# Design review: a minibinder for a Listeria fleischmannii Rgg/GadR/MutR activator

Target, the C-terminal domain of an Rgg/GadR/MutR family transcriptional activator from Listeria fleischmannii: MEYGAILREIRIRKGLSQKEVYTGIISKSYAIEFEKGKHVMRVDLLIQILERISMEIDEFMYVSRGHQLSNHARYIYDYSRFANTHNIPALYELLENLPYDDTLMSSVRAAEIRCRIAVLKKMERTGIYNPKDAPDEDKKIILDYLNTIESWTLQEVQLYGNTVEFLDDTNQVFLFKRLSKSLELYIEYDVGREIFCGMLVNLISVCFRQQAYTYIDVLITQLKLICTSYKELFYQITAQFFEGLLKGVGGDTNGMKQAKRALDILKEANHTDLAEELASLIL

Starting design, an 88-residue minibinder: MDYSLDDLSAKIMLGVIIAFFIMVFIKAFGNNKDVIESAEKLLEAMKKDLEELEELYKENPGDKELKKKIELAKETIKELEEELKKAK

Structure prediction before any mutation:
Amino acid sequence: MEYGAILREIRIRKGLSQKEVYTGIISKSYAIEFEKGKHVMRVDLLIQILERISMEIDEFMYVSRGHQLSNHARYIYDYSRFANTHNIPALYELLENLPYDDTLMSSVRAAEIRCRIAVLKKMERTGIYNPKDAPDEDKKIILDYLNTIESWTLQEVQLYGNTVEFLDDTNQVFLFKRLSKSLELYIEYDVGREIFCGMLVNLISVCFRQQAYTYIDVLITQLKLICTSYKELFYQITAQFFEGLLKGVGGDTNGMKQAKRALDILKEANHTDLAEELASLIL
Amino acid sequence: MDYSLDDLSAKIMLGVIIAFFIMVFIKAFGNNKDVIESAEKLLEAMKKDLEELEELYKENPGDKELKKKIELAKETIKELEEELKKAK
Repeated sequence: MEYGAILREIRIRKGLSQKEVYTGIISKSYAIEFEKGKHVMRVDLLIQILERISMEIDEFMYVSRGHQLSNHARYIYDYSRFANTHNIPALYELLENLPYDDTLMSSVRAAEIRCRIAVLKKMERTGIYNPKDAPDEDKKIILDYLNTIESWTLQEVQLYGNTVEFLDDTNQVFLFKRLSKSLELYIEYDVGREIFCGMLVNLISVCFRQQAYTYIDVLITQLKLICTSYKELFYQITAQFFEGLLKGVGGDTNGMKQAKRALDILKEANHTDLAEELASLIL
Repeated sequence: MDYSLDDLSAKIMLGVIIAFFIMVFIKAFGNNKDVIESAEKLLEAMKKDLEELEELYKENPGDKELKKKIELAKETIKELEEELKKAK
């Protein structure tokens, strides 16, 4: 990676001189050599340079990768899509494409994928979705990883969300307590908020499947509270569905109409797969 | 609605998870009326379910896993009560 060449391209496109960007941060001769790709830049100096051109470091890194996701971000995106669409061939390919190293992270990702594959394959054969079909050895890999980490970053939050259904009740609760300590730190961070909303949707769905209706209203209230901007419109519509369904379970026909309207909105917005998944909660 | 022992046990563990969520919201949104009402509703529901589970446990007193779940639920209810008291 030649960050100097990338920064030169950005600088020129913005119509900025080297003086405007670099003065007071690095010398003129250093700036010339940096833009030629000759030097390794200290990260603190790079951050000061990027601040001067109003660019966050994560955006710069995205540009430096040729406008591509990092390997980590691509994994998160691909796993979620393939798991949610039950795409077993794509999950096998994802597993094969993991770095062939002995790192703990590669081992944990492999276990995550194998758990999902095993559950989905048995569901295809038997017609029964049972997360307990996940292999014990892979569940142990995931548990050992999560148990060794007291302060979770978004990586652990995402891993917990992807694998919690494979774990027994006691481990789900114990690990969730660790997660909850981290949620306070990430509630204002956009990626963290999205994970939080997704976890609420999953918990509400679990409550419906287990007929734990007395807890659902509490969760819907929390989902509505956090989903206030247009960026969370999807979760706002989903909350309307859950609210309507809960009323409908209690015999309110207007509640069922509310739930069906929410499904229709999702279908019109090209989210038919989600609408069908939510509709499966309707008895 | 009457639950089997396993169903009620699973429901209470969901309640524990939900309590942890609400404690995050109490800390983040403090005096929000909806958060306070949600916490009070959850406490009432969990206490009722826990009483039922404890009655069923009397019929199965050697179940160590069930005892652990009951103790965890009791601890969680106490923690939620303390957080709710601070927010009021």

The site was largely helical, with hydrophobic target residues such as F176, F196, L203 and I226 alongside charged D169, K177, E184 and D217. Binder helix 1 supplied most of the packing, helix 2 lay against target Y215 and V218, and helix 3 formed salt bridges with target D169 and K177. Throughout, residues numbered 160 or higher belong to the target, and the rest to the binder.

All structures and effects on binding described here were computed, not measured.

## I17L/I18V/D34K

I17L/I18V/D34K left computed binding about level with the starting design, which remained the incumbent. In helix 1, L17 kept isoleucine's contacts with target V173, F176 and L203, while the shorter V18 held L219 and exchanged Y215 for V218. Position 34 in helix 2 only grazed T221 with either charge. Similar hydrophobic side chains apparently sufficed.

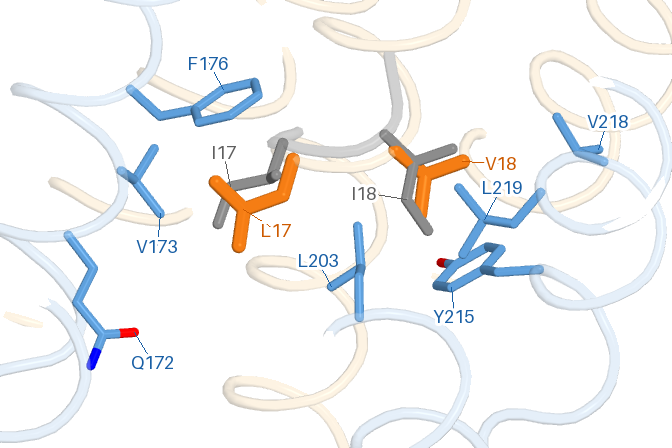
I17L and I18V near target V173, F176, L203, Y215, V218 and L219, with old side chains gray, new ones orange and target residues blue. Each close-up shows one of several predicted models, with close polar atoms joined by dashes; the discussion ignores those that don't recur across predictions.

## K11Y/L14Y/F20S

With K11Y/L14Y/F20S, the modelled interaction became much weaker. Y11 kept target A212 but lost lysine's packing against Y215 and its hydrogen bond to T214. Y14 traded C207 for Q210, S20 still touched F176 and K177, and binder F21 lost L203. A bulky polar ring may have fitted poorly at 14, and serine offered little nonpolar surface at 20. New hydrogen bonds from helix 3 did not compensate.

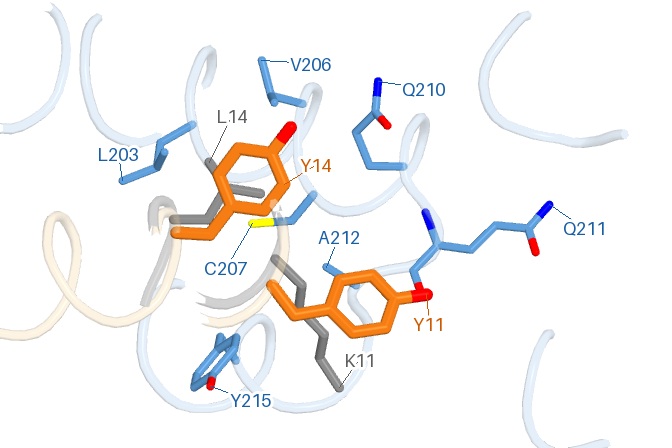
K11Y and L14Y beside target V206, C207, Q210, A212 and Y215.

## V24A/F29I/D49N

Computed binding went down for V24A/F29I/D49N. Toward the end of helix 1, A24 retained target S180 and L183 but no longer reached E184 or F196, and I29 lost phenylalanine's contacts with I187 and L225. N49 in helix 2 preserved the hydrogen bond to Y215. Thinner hydrophobic packing was a plausible cause, though no mutation was tested alone.

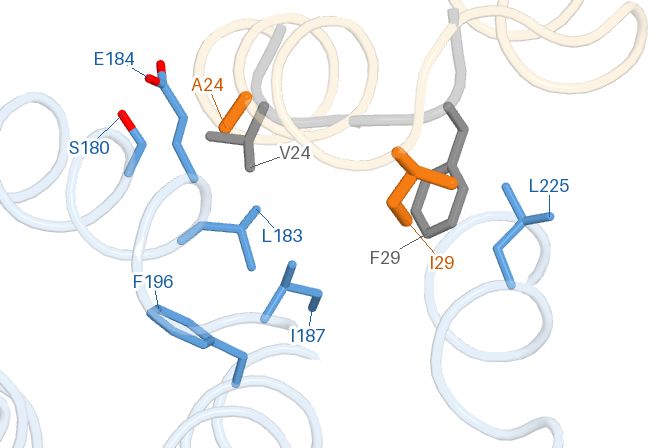
V24A and F29I with target S180, L183, E184, I187, F196 and L225.

## L14F/N32H

The L14F/N32H mutant weakened the modelled interaction. F14 added target L203 and Q210 to leucine's V206 and C207, but elsewhere binder K11 lost A212, F21 lost L183 and F29 lost I187. Loop position 32 merely brushed L225 before and after. The larger ring may have gained its local contacts by shifting the rest of helix 1.

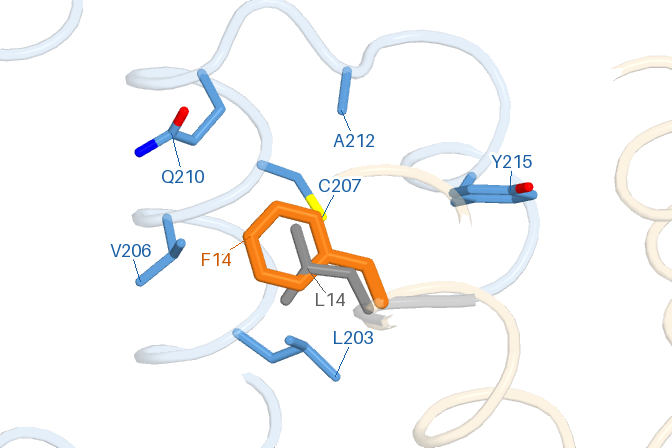
L14F among target L203, V206, C207 and Q210.

## K11I/A28F

K11I/A28F made little difference to computed binding. I11 packed against target A212 and Y215 as lysine had, without the T214 hydrogen bond, which suggested that this bond was dispensable. F28 kept I187 and also reached E188, while binder F29 lost I187 and L14 lost C207. The incumbent stayed.

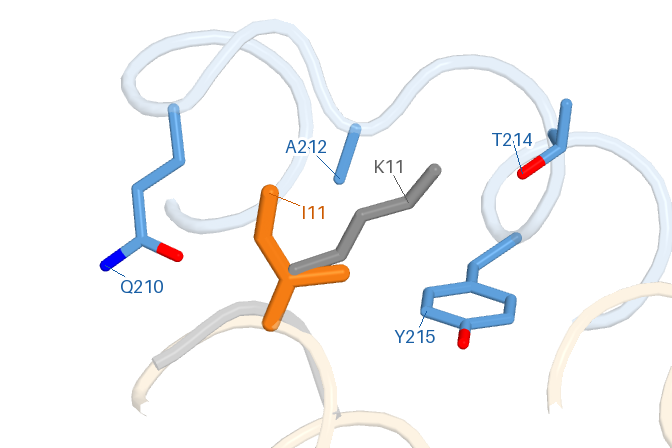
K11I next to target A212, T214 and Y215.

## Y3F/M13I/A28L

The modelled interaction held steady with Y3F/M13I/A28L. Removing the hydroxyl at loop position 3 removed a hydrogen bond to the backbone of target Q211. I13 preserved methionine's packing with D169 and V173. L28 added E184 to I187, but binder F29 again lost I187, so a larger residue at 28 may have competed with its neighbor.

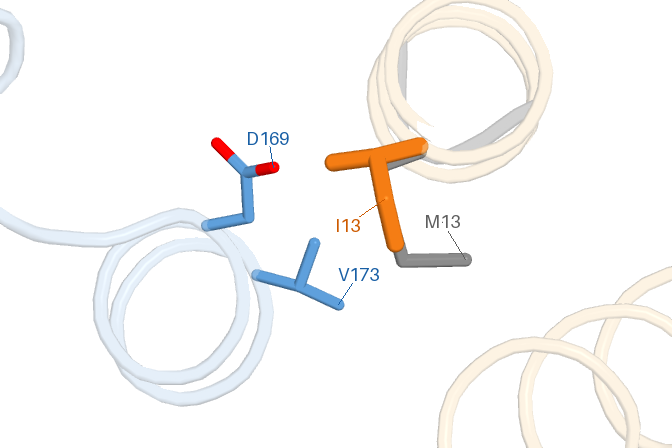
M13I against target D169 and V173.

## K11D/L14M

K11D/L14M sent computed binding sharply down. The short, charged D11 scarcely reached target A212 and Y215 and made no hydrogen bond to T214. M14 kept C207 and swapped V206 for L203, while binder F21 lost L183 and F29 lost I187, as in the L14F mutant. Poor packing at 11, a changed shape at 14, or both could have been responsible.

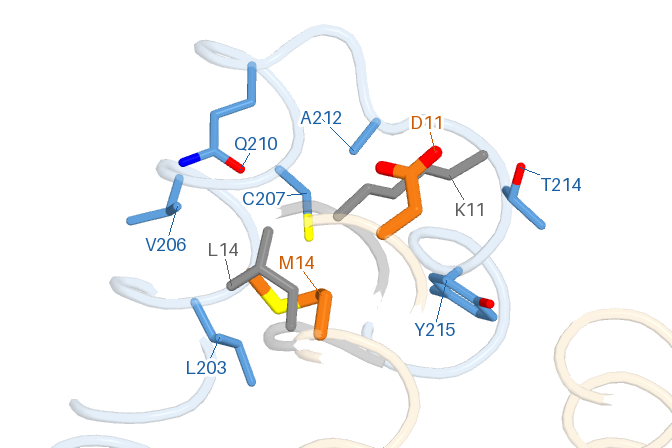
K11D and L14M near target L203, V206, C207, A212, T214 and Y215.

## K27M/E79I

For K27M/E79I, computed binding was essentially unchanged. M27 still rested on target E184 but could not form lysine's salt bridge, and I79 in helix 3 gave up the bridge to K177. These charge pairs seemed to contribute little, as is common when water competes for the charges.

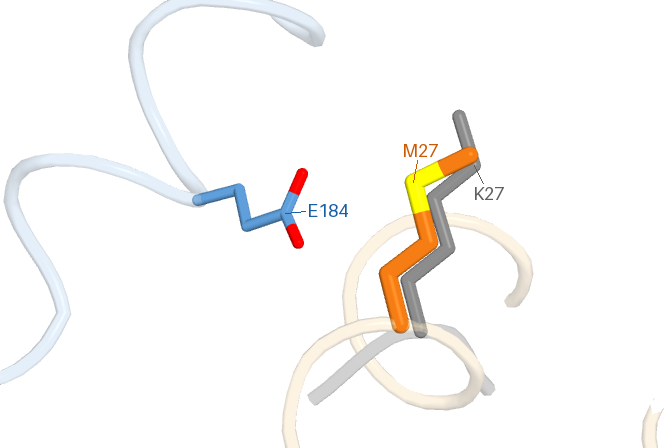
K27M beside target E184.

## S9G/F20Y/I22V

S9G/F20Y/I22V strengthened the modelled interaction and became the incumbent, so these helix 1 mutations were carried forward. Position 9 had no lasting target contact in either form. Y20 kept an aromatic ring against target F176 and K177, and the smaller V22 held V218 while releasing Q222. In helix 2, L42 gained V218 and K41 lost its salt bridge to D217. The helices may have settled differently, but the contacts did not clearly explain the gain.

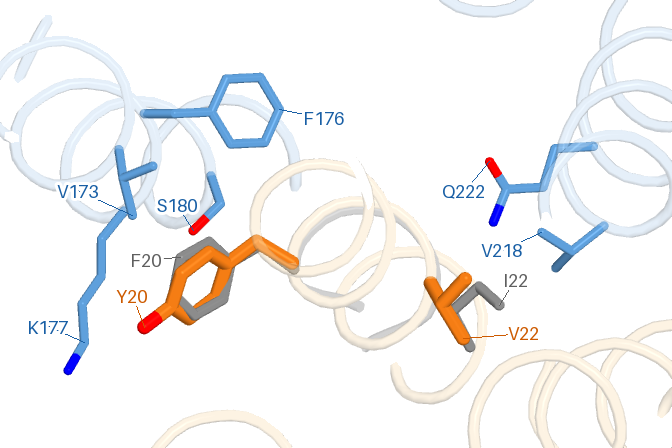
F20Y and I22V with target F176, K177, V218 and Q222.

## F21L/F25I/F29H

Against the new incumbent, F21L/F25I/F29H gave about the same computed binding and was not adopted. L21 retained target F176, F196 and L203 but lost L183, M199 and L200. I25 kept Q222 and I226, exchanging I187 and L225 for F196, while H29 kept only L225. Aromatic rings thus appeared optional at 21 and 25 when sizeable hydrophobic side chains replaced them.

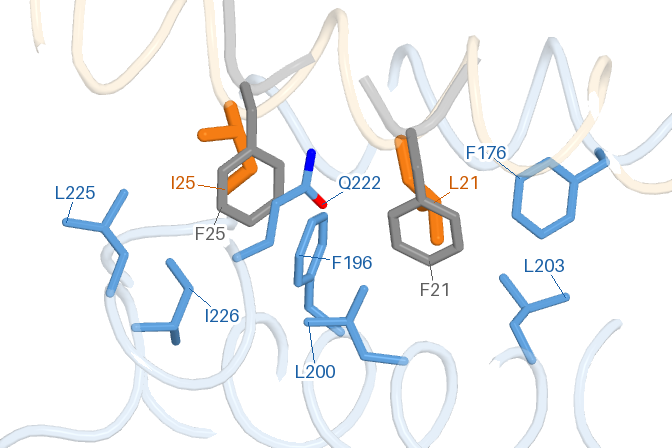
F21L and F25I among target F176, F196, L203, Q222 and I226.

## I17L/V24I

I17L/V24I left the modelled interaction much as it was. L17 touched only target V173, losing F176 and L203, whereas I24 added F196 to the incumbent's contacts with S180, L183 and E184. Binder A28 gained I187 and M13 lost V173. Gains at one end of the helix may have offset losses farther back.

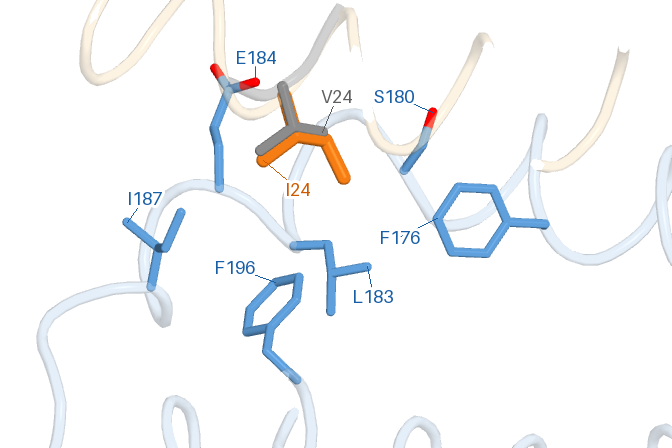
V24I near target S180, L183, E184 and F196.

## V24I/A45G

Computed binding hardly moved with V24I/A45G. I24 again reached target F196, this time losing L183. In helix 2, glycine removed the methyl group that had packed against Y215, leaving only a glancing contact. Isoleucine at 24 looked tolerated but brought no evident advantage in either pairing.

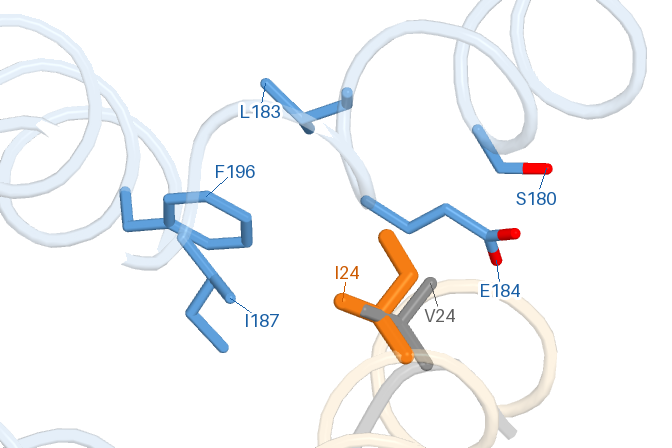
V24I alongside target S180, L183, E184, I187 and F196.

## Y3N/F25A/A45D

Y3N/F25A/A45D made the modelled interaction far weaker. A25 kept only target Q222, abandoning I187, L225 and I226. N3 lost the hydrogen bond to the Q211 backbone, and D45 placed a carboxylate against Y215. Since that bond had been expendable earlier, the likelier causes were the missing bulk at 25 and the cost of partly burying a charge at 45.

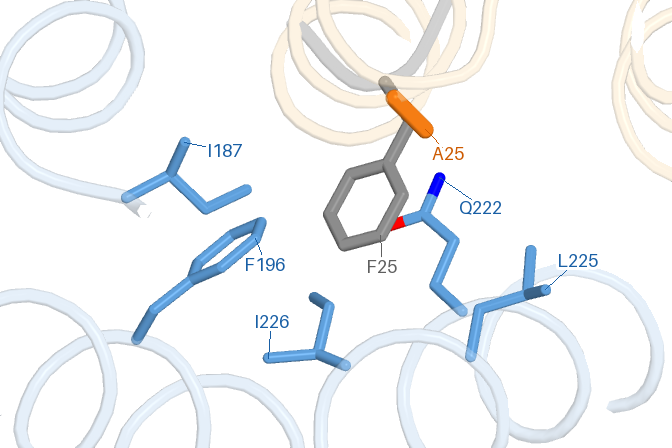
F25A facing target I187, F196, Q222, L225 and I226.

## F21Y/V35T/D49E

With F21Y/V35T/D49E, computed binding fell steeply. Y21 kept most of phenylalanine's contacts, losing target L183, but brought a hydroxyl among nonpolar F176, F196, M199, L200 and L203. T35 remained peripheral and E49 still hydrogen-bonded to Y215, while binder V22 and L42 both lost V218. Burial of the hydroxyl was a plausible penalty, although the helix 2 mutations could have contributed.

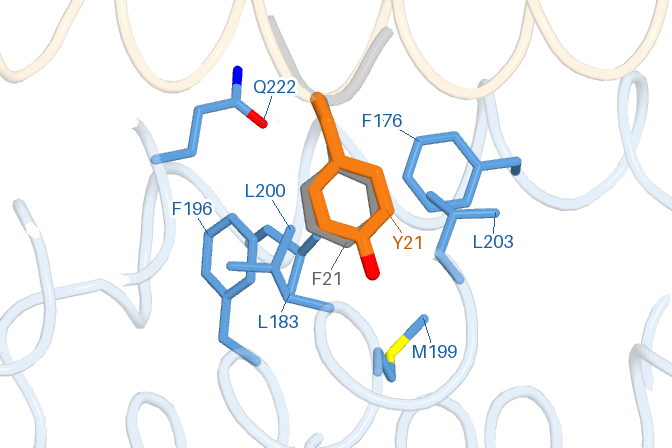
F21Y surrounded by target F176, L183, F196, M199, L200 and L203.

## I17L/K27L

Computed binding went up with I17L/K27L, which replaced the incumbent. L17 held target V173 and F176 but lost L203, and L27 packed against E184 without a salt bridge. Elsewhere, binder F29 gained I226, L72 gained F174, and K41 recovered its bridge to D217. I17L had appeared in neutral mutants, as had methionine at 27, so the benefit may have come from leucine's shape at 27 or from the combination.

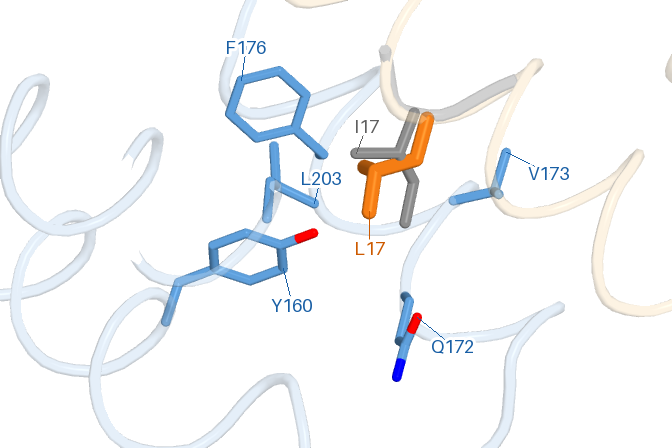
I17L near target Q172, V173, F176 and L203.

## The resulting design: S9G/I17L/F20Y/I22V/K27L

Best design overall: MDYSLDDLGAKIMLGVLIAYFVMVFILAFGNNKDVIESAEKLLEAMKKDLEELEELYKENPGDKELKKKIELAKETIKELEEELKKAK

Its modelled interaction was stronger than that of the starting design, and its interface was predicted with confidence.

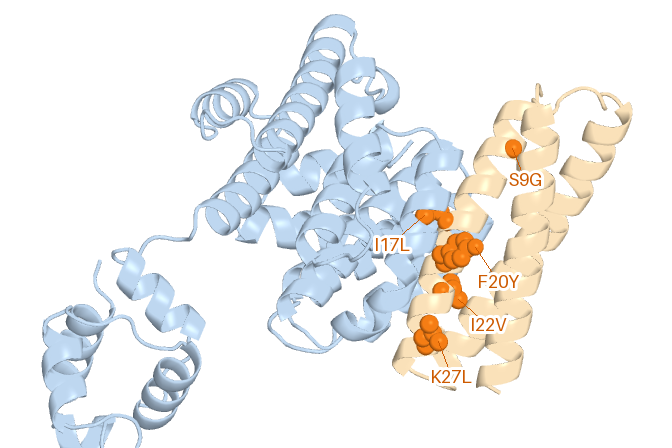
The final complex, with the target pale blue, the binder pale orange and side chains that differ from the start as orange spheres.

## What the predictions favor

The predictions favored a continuous hydrophobic face on binder helix 1, although mutations always came in groups and each preference is therefore an inference. Position 21 suited phenylalanine or leucine against target F176, F196 and L203, and position 25 suited phenylalanine or isoleucine near Q222 and I226. Valine or isoleucine served at 24. Leucine was the safest choice at 14, against V206 and C207, since every mutant replacing it lowered computed binding.

Around that core, the models accepted lysine or isoleucine at 11, packed against target A212 and Y215, and isoleucine or leucine at 17. The best design placed tyrosine at 20 against F176 and K177, valine at 22 and leucine at 27 against E184. It also kept binder L42, A45, M46 and D49 around target Y215. The salt bridges from 27 and 79 and the hydrogen bond from 3 appeared negotiable.

The changes to avoid were those that accompanied weaker predicted binding: aromatic rings or methionine at 14, a hydroxyl on the ring at 21, very small side chains at 20, 24 or 25, tyrosine at 11, and aspartate beside target Y215 at 11 or 45. Isoleucine at 29 and replacements of D49 also appeared only in mutants with lower computed binding and deserve caution.